The target was the ribosomal processing cysteine protease Prp from Aerococcaceae.

Target sequence: MIKIKGQVDTKGAIRQLELSGHAGAGEYGEDIVCAAVSSQVISVENSLERLVGLPYDVQVDEVAGGYLKLTVPACSNKQQEHDAQVLLRHLVYALEVLADNYPEFIHLKINQAK

Starting minibinder sequence: SARLPGESEEEREARREKRARRRLAVAEGMAGDMESYLEKGLAKTPEGKAAVAFLRFAALFIIAQVKADYEGLPDEVKALVERLNALQREVDAQ

The two are predicted to dock like this:
């Protein structure tokens, strides 16, 4: 089971994605879905840096494996903030599509600040 | 590439290398999954062969992302690509 937690601020901006259970020798079918999720996340991480120029924070659990936390702070540059949010909305949408099609393997939850 | 506030070039390089190594570890995990299919006899069926082929493609895609972002691990990249191809050849032989 891949668990994905998203955090959205009061303005609707995506600020954090936390993923667990995406690494390791998997059950049949789960390893394919995990590979798809990892490919999407890594591509967007690269795009945030290469296309937007926005730094990001990634935490890696080196002992347990299979943990990733992507944190994207708000940017005062309006164009940069807009471009980052388009990429992050794309990622959440792509992960929602995977979760809808593979609910046995992916659980996605988006938490909004009040 | 984006540089964090106050980050030296040495600090930026170390951060990029750490990220590249993390991403390579993800791809190495996929090679381990391919190997597990072989060890468990799961690659003898059409479904198992398709799964191994997808794992190899996903790993190669991630390796391409690593190379596009950071060129400092050429030996590690080469070794992993060779391992993926060798595992695929073993699957093809079944």
């Amino acid at each position: 089971m891949i668990k994905i937690k998203g955090q959205v601020d009061t303005k609707g901006a995506i600020r954090q994605l936390e993923l667990s259970g995406h690494a390791g020798a998997g059950e049949y079918g789960e390893d394919i879905v995990c590979a798809a999720v990892s490919s999407q996340v890594i591509s967007v991480e690269n795009s945030l840096e290469r296309l937007v120029g926005l730094p990001y924070d990634v935490q890696v659990d080196e002992v347990a494996g299979g943990y990733l936390k992507l944190t994207v702070p708000a940017c005062s540059n309006k164009q940069q903030e807009h471009d980052a949010q388009v990429l992050l909305r794309h990622l959440v949408y792509a992960l929602e599509v995977l979760a809808d099609n593979y609910p046995e393997f992916i659980h996605l939850k988006i938490n909004q600040a009040k | 590439s984006a540089r964090l506030p106050g980050e030296s070039e040495e600090e930026r390089e170390a951060r990029r290398e750490k990220r590249a190594r993390r991403r390579l570890a993800v791809a190495e995990g996929m090679a381990g999954d391919m190997e597990s299919y072989l060890e468990k006899g799961l690659a003898k069926t059409p479904e198992g062969k398709a799964a191994v082929a997808f794992l190899r493609f996903a790993a190669l895609f991630i390796i391409a992302q690593v190379k596009a972002d950071y060129e400092g691990l050429p030996d590690e990249v080469k070794a992993l690509v060779e391992r993926l191809n060798a595992l695929q050849r073993e699957v093809d032989a079944q």

All structures and binding changes described here were predicted by a computational model, and none was observed experimentally.

## Variant 1: V26T/E47W

Predicted binding was essentially unchanged by V26T/E47W. In binder helix 1, Val26 had only grazed the target's Ser38 and Ile42, and threonine kept just the faint contact with Ser38. In helix 2, Trp47 rested against the target's Tyr28, which the glutamate had hardly reached. Either the added aromatic contact was worth little or the two substitutions offset each other. The starting design remained the parent, the design on which the next variant was built.

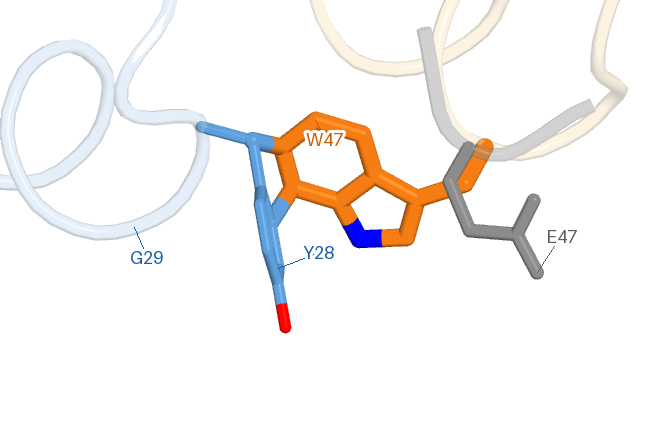
E47W beside the target's Tyr28 and Gly29, with the old side chain in gray, the new one in orange and target residues in blue. These views use one predicted model apiece and draw its polar contacts as dashes; the description keeps to bonds found in a majority of the models.

## Variant 2: Y37M/F61L

The pair Y37M/F61L was predicted to impair binding and was dropped. In the parent, Tyr37 of helix 1 lay against the target's Tyr28 and Asp31 and hydrogen-bonded to the latter, while Phe61 of helix 2 covered the target's Ser39 and Ser43. The variant could not be placed reliably on the target. Losing the tyrosine hydroxyl may have mattered, but the smaller side chain at position 61 could also have been responsible.

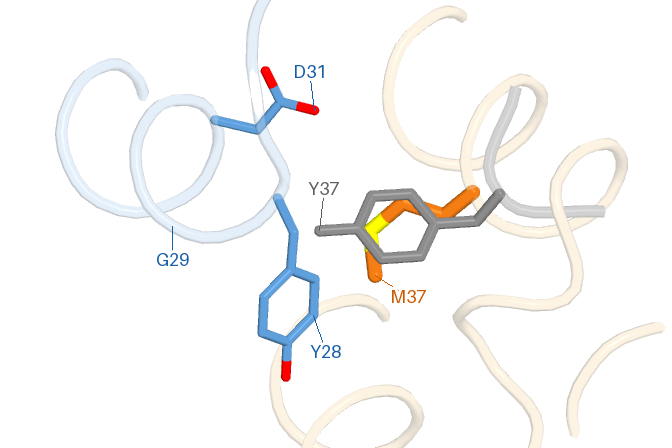
Y37M with the target's Tyr28, Gly29 and Asp31.

## Variant 3: L55N/I62F

With L55N/I62F, both in helix 2, predicted binding was reduced, so the parent was kept. The binder's Leu55 had leaned on the target's Asp31, and its Ile62 on the target's Ile42. No dependable model of the new complex emerged. Asparagine offers less nonpolar surface than leucine, and a rigid phenyl ring needs more room than isoleucine, so either might have disturbed the fit.

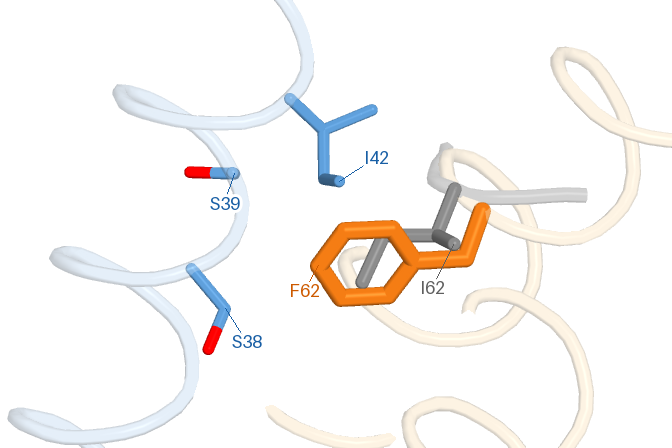
I62F near the target's Ser38, Ser39 and Ile42.

## Variant 4: R22E

The predicted effect of R22E was negative, and it was not retained. Arg22, in binder helix 1, had formed a salt bridge with the target's Glu45 and lain against its Val60. Although the variant's binding geometry was uncertain, the likely explanation was electrostatic: reversing the charge would replace an attraction with repulsion between carboxylates.

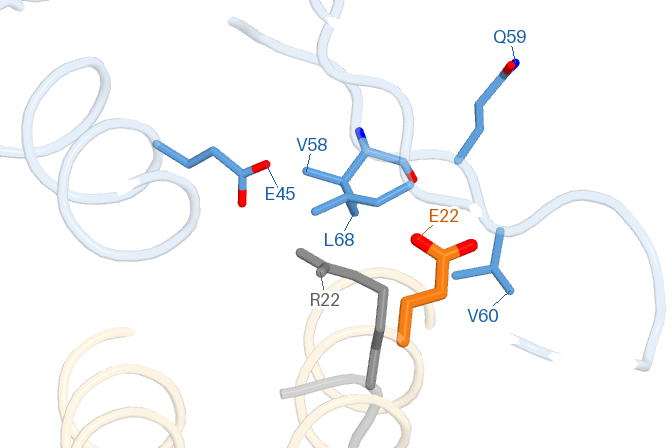
R22E among the target's Glu45, Val58, Gln59 and Val60.

## Variant 5: R23H

The helix 1 substitution R23H was predicted to improve binding. Arg23 had touched the target's Ile42, formed a salt bridge with its Glu45 and hydrogen-bonded to its Asn46 and Tyr56. The shorter histidine sat against Ile42 and Glu45 and made a hydrogen bond to Glu45.

Nearby, the binder's Arg15 gained a salt bridge to the target's Glu49, and its Arg19 left the target's Tyr56 and settled against Glu49. Binder Val26 now met target Ile42, while binder Phe61 lost touch with target Ser43. The benefit may therefore have come from a compact ring letting its neighbors fit better. This variant became the parent.

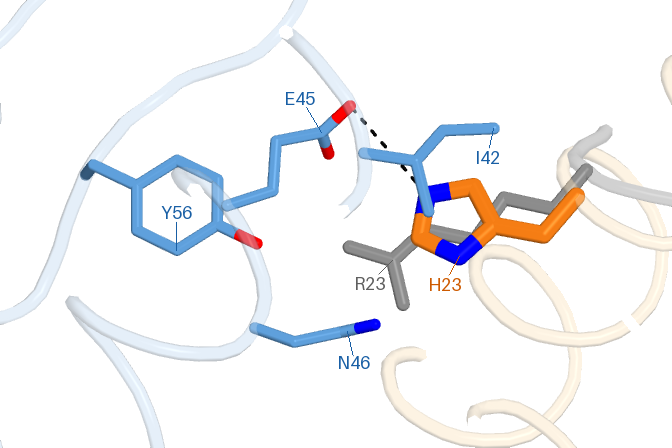
R23H with the target's Ile42, Glu45, Asn46 and Tyr56.

## Variant 6: Y37W/L55Y

By the model, the Y37W/L55Y variant was less likely to bind, and it was set aside. The parent's Tyr37 and Leu55 both bordered the target's Asp31, with Tyr37 also touching the target's Tyr28. Enlarging both side chains may have crowded this spot, but the new complex was too uncertain to show that.

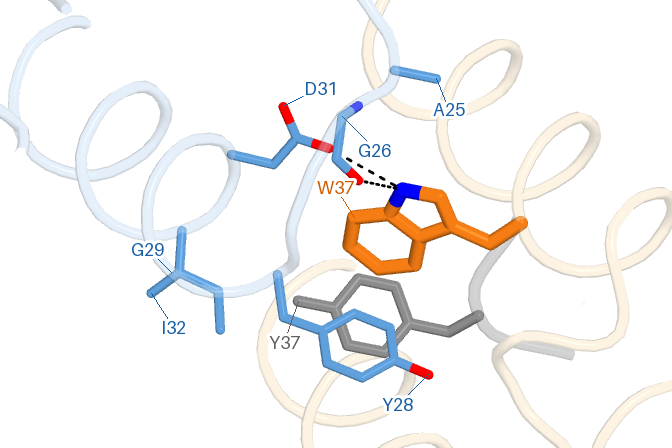
Y37W near the target's Tyr28, Gly29, Asp31 and Ile32.

## Variant 7: Y37R

Y37R was predicted to strengthen binding and was carried forward. The binder gave up the tyrosine's packing against the target's Tyr28 and Asp31 in exchange for a salt bridge from Arg37 to Asp31. Its Leu55 also gained contact with the target's Ile32. A positive charge plausibly suited this site, since the starting design had placed its own acidic Asp33 close to the same target aspartate.

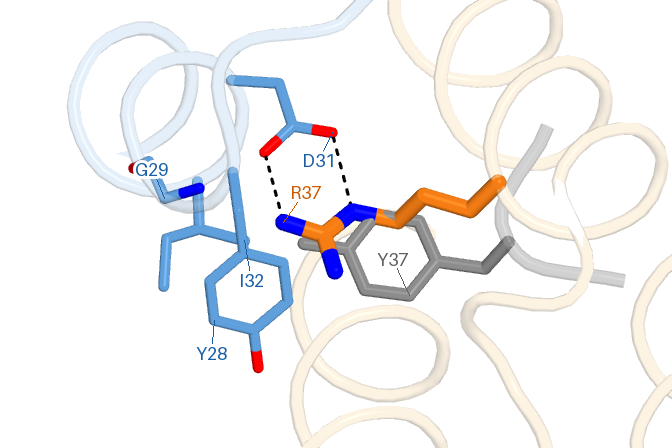
Y37R alongside the target's Tyr28, Gly29, Asp31 and Ile32.

## Variant 8: L42K/A58V

Predicted binding was improved by L42K/A58V, and both substitutions joined the parent. In helix 2, Ala58 had scarcely reached the target's Ala35 and Ser39, whereas valine fitted against Ala35. In a binder loop, Leu42 had made no lasting target contact, and lysine only brushed the target's Tyr28. Filling a small hydrophobic gap opposite Ala35 was a reasonable explanation, though neither substitution was tested alone.

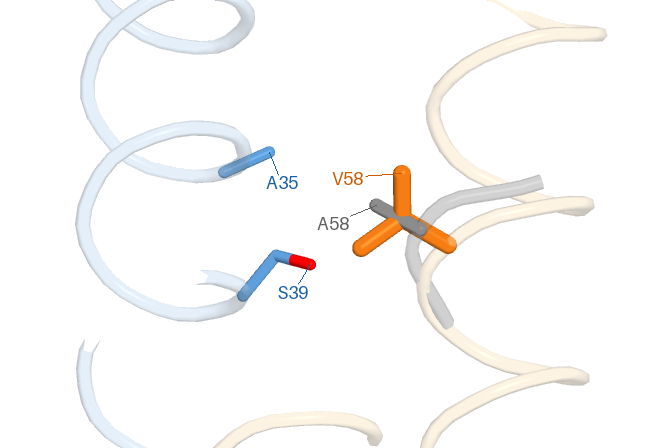
A58V opposite the target's Ala35 and Ser39.

## Variant 9: R19K/R37Q

The helix 1 pair R19K/R37Q left predicted binding about the same, and the parent stayed. Lys19 preserved the arginine's salt bridge to the target's Glu49 and traded packing there for a hydrogen bond to its Asn46. Gln37 replaced the salt bridge to target Asp31 with a hydrogen bond, also bonding to the backbone of target Gly26 and touching target Tyr28.

Elsewhere, binder Ala51 reached Tyr28, and binder His23 stopped packing against target Glu45. Neutral hydrogen bonds could apparently stand in for the charge pair at position 37, unless the accompanying lysine masked a difference.

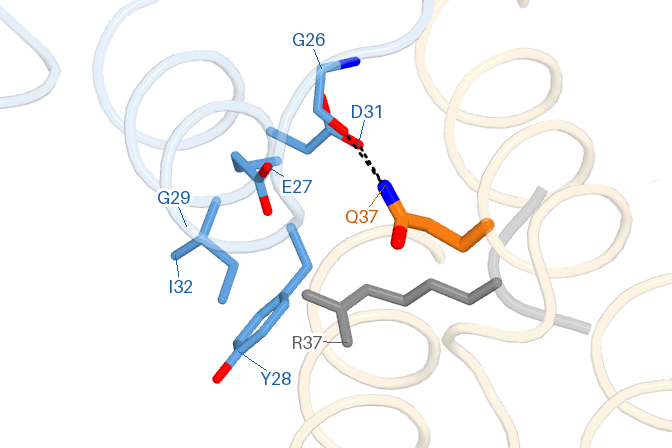
R37Q with the target's Gly26, Tyr28 and Asp31.

## Variant 10: A79D

The predicted effect of A79D was neutral, and it was not adopted. Position 79 lay in binder helix 3, where neither alanine nor aspartate made persistent contact with the target. The added charge was presumably too remote to matter.

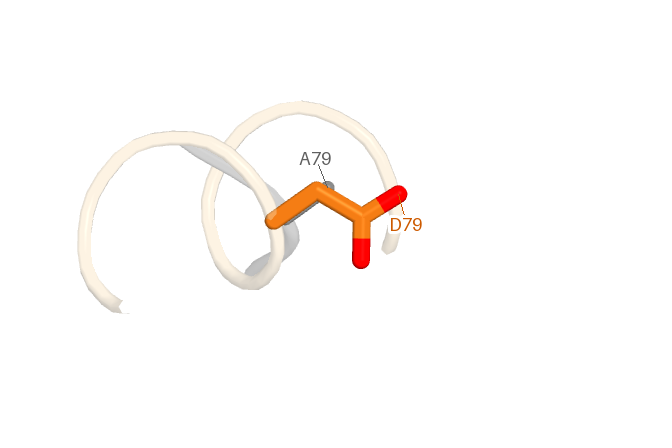
A79D, with no target residue near enough to be drawn.

## Variant 11: A2L/G72K

The loop substitutions A2L/G72K made the design more likely to bind, by the model, and it became the parent. Ala2 had skimmed the target's Glu49, and leucine extended this light contact to its Arg50 and Gly53. Binder position 72 had no stable target contact before or after. Meanwhile, binder Ser1 lost its hydrogen bond and packing with Glu49, and binder Ala51 lost contact with target Ile32. These changes did not explain the gain.

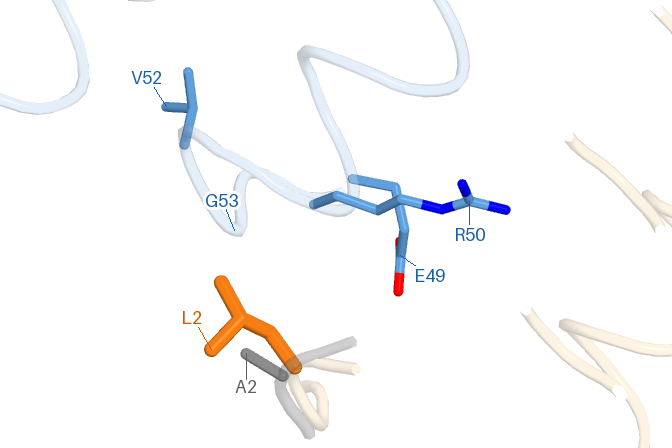
A2L near the target's Glu49, Arg50 and Gly53.

## Variant 12: F61V/Q65I

F61V/Q65I, in helix 2, was predicted to weaken binding greatly and was discarded. Phe61 had only a marginal contact with the target's Ser39 in this parent, and valine had no consistent one. Gln65 had hydrogen-bonded to the target's Asn46 and, through backbone, to its Arg50, while isoleucine merely rested against Asn46. The lost hydrogen bonds seemed the likelier cause, although both variants that shrank Phe61 fared poorly, so a role for that ring could not be excluded.

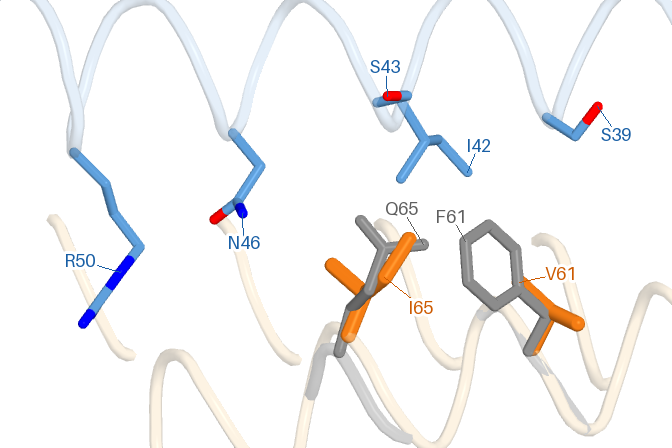
Q65I and F61V with the target's Ser39, Ser43, Asn46 and Arg50.

## Variant 13: R22I

Predicted binding was sharply reduced by R22I, leaving the parent in place. Isoleucine maintained the arginine's packing against the target's Val58 and Val60 and added its Gln59, but could not form the salt bridge to target Glu45. The target's Glu49 also lost its salt bridge with binder Arg15 and its packing with binder Arg19. Together with R22E, this suggested that position 22 needed its positive charge and that hydrophobic contact was no replacement.

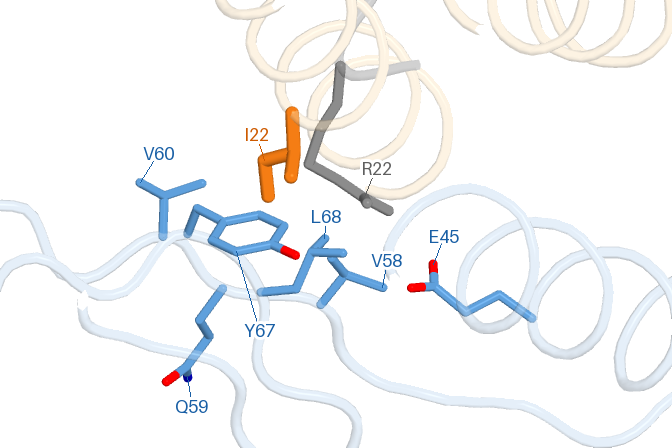
R22I beside the target's Glu45, Val58, Gln59 and Val60.

## Variant 14: I62F/D69W

The predicted effect of I62F/D69W was strongly negative, and neither substitution was kept. In the parent's helix 2, Ile62 sat against the target's Ile42, and Asp69 formed a salt bridge with the target's Arg50. The model found no convincing arrangement for the variant. Tryptophan would remove that charge pair, and phenylalanine at position 62 had again appeared in an unfavorable variant, but their effects could not be separated.

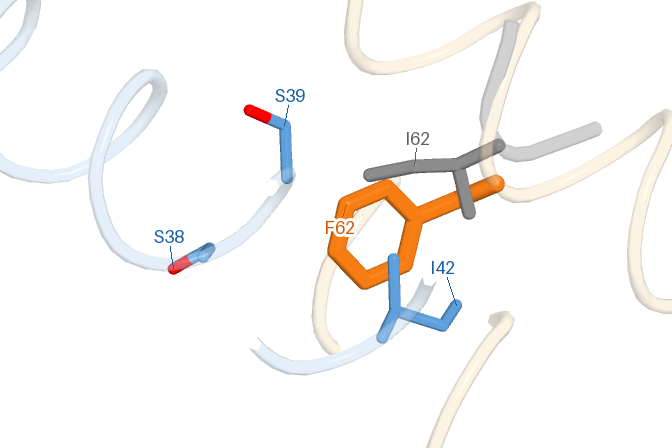
I62F opposite the target's Ser38, Ser39 and Ile42.

## Variant 15: H23N

H23N was predicted to impair binding severely, so histidine was retained. Asparagine still touched the target's Ile42 but lost both the packing and the hydrogen bond with its Glu45, and the binder shifted on the target.

Binder Arg15 lost its salt bridge to target Glu49, while binder Arg19 and Arg22 lost packing against target Glu49 and Val58, respectively. New contacts from binder Ser1 to Glu49 and binder Leu4 to target Tyr56 did not compensate. Being shorter than arginine was evidently insufficient, and the ring's shape and hydrogen-bonding reach probably mattered too.

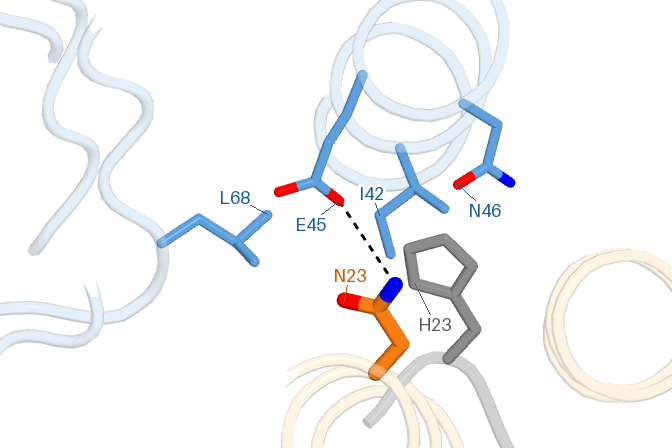
H23N with the target's Ile42, Glu45 and Asn46.

## Variant 16: L55I

With L55I, the design was less likely to bind, by the model, and the parent stood. Leu55 had spanned the target's Asp31 and Ile32, whereas isoleucine reached only Asp31. Binder Ala51 regained contact with Ile32 and binder Ser1 hydrogen-bonded to target Glu49, without making up the difference. Leucine's particular branching appeared to suit this surface, consistent with the unfavorable pairs containing asparagine or tyrosine here.

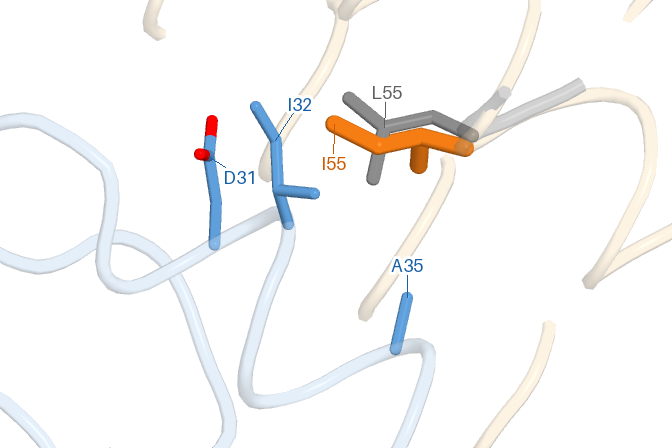
L55I near the target's Asp31, Ile32 and Ala35.

## Variant 17: L2A/L4F

L2A/L4F, in the binder's N-terminal loop, was predicted to strengthen binding, and both substitutions were kept. Where Leu2 had made only glancing contacts, the restored alanine nestled against the target's Glu49 and Gly53 and hydrogen-bonded to Glu49, including backbone to backbone. Phe4 retained the leucine's contact with the target's Pro55 and added its Tyr56.

Binder Pro5 also met Pro55, and binder Lys18 gained a salt bridge to target Glu62. In return, binder Arg19 lost its salt bridge to Glu49, and binder His23 its packing against target Glu45. The small residue and the aromatic ring may together have seated the loop more closely.

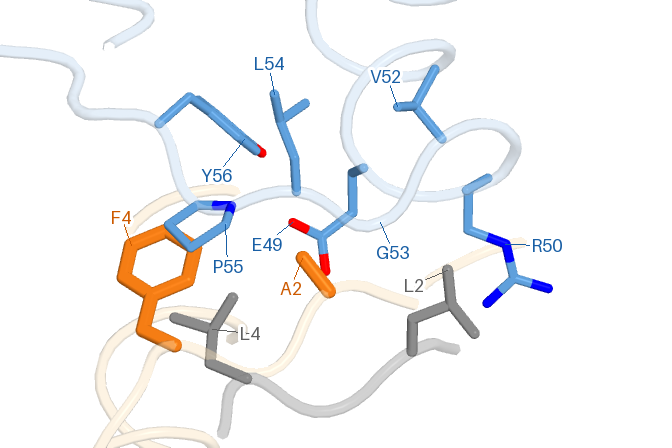
L2A and L4F with the target's Glu49, Gly53, Pro55 and Tyr56.

## The resulting design and the target's preferences

Variant 17 was the best design overall, with predicted binding far better than at the start. It carried L4F/R23H/Y37R/L42K/A58V/G72K.

Final sequence: SARFPGESEEEREARREKRARRHLAVAEGMAGDMESRLEKGKAKTPEGKAAVAFLRFVALFIIAQVKADYEKLPDEVKALVERLNALQREVDAQ

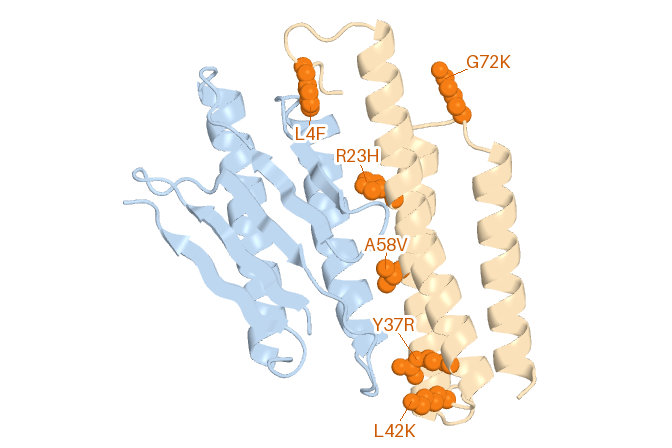
The whole final complex, with the target in pale blue, the binder in pale orange and side chains that differ from the start as orange spheres.

The predictions favored a binder that met this largely acidic surface with positive charges and hydrogen-bond donors. The clearest evidence concerned the target's Glu45, which was best served by arginine at binder position 22 and histidine at 23. Opposite target Asp31, arginine at 37 was preferred to tyrosine, with glutamine a possible alternative. The binder's Arg15, Lys18 and Asp69 paired with the target's Glu49, Glu62 and Arg50, respectively, and its Gln65 hydrogen-bonded to target Asn46, though none of these was tested alone.

For packing, the model favored closely sized nonpolar side chains on the binder: Leu55 against the target's Asp31 and Ile32, Val58 against its Ala35, and Ile62 against its Ile42. In the N-terminal loop, it favored small Ala2 combined with aromatic Phe4. Of these, only leucine at 55 was supported by a single substitution.

The predictions argued against an acidic or aliphatic residue at binder position 22, asparagine at 23 and isoleucine at 55. Paired substitutions also cautioned against bulky rings at 55 or 62, a smaller residue at 61, and hydrophobic replacements at 37, 65 or 69.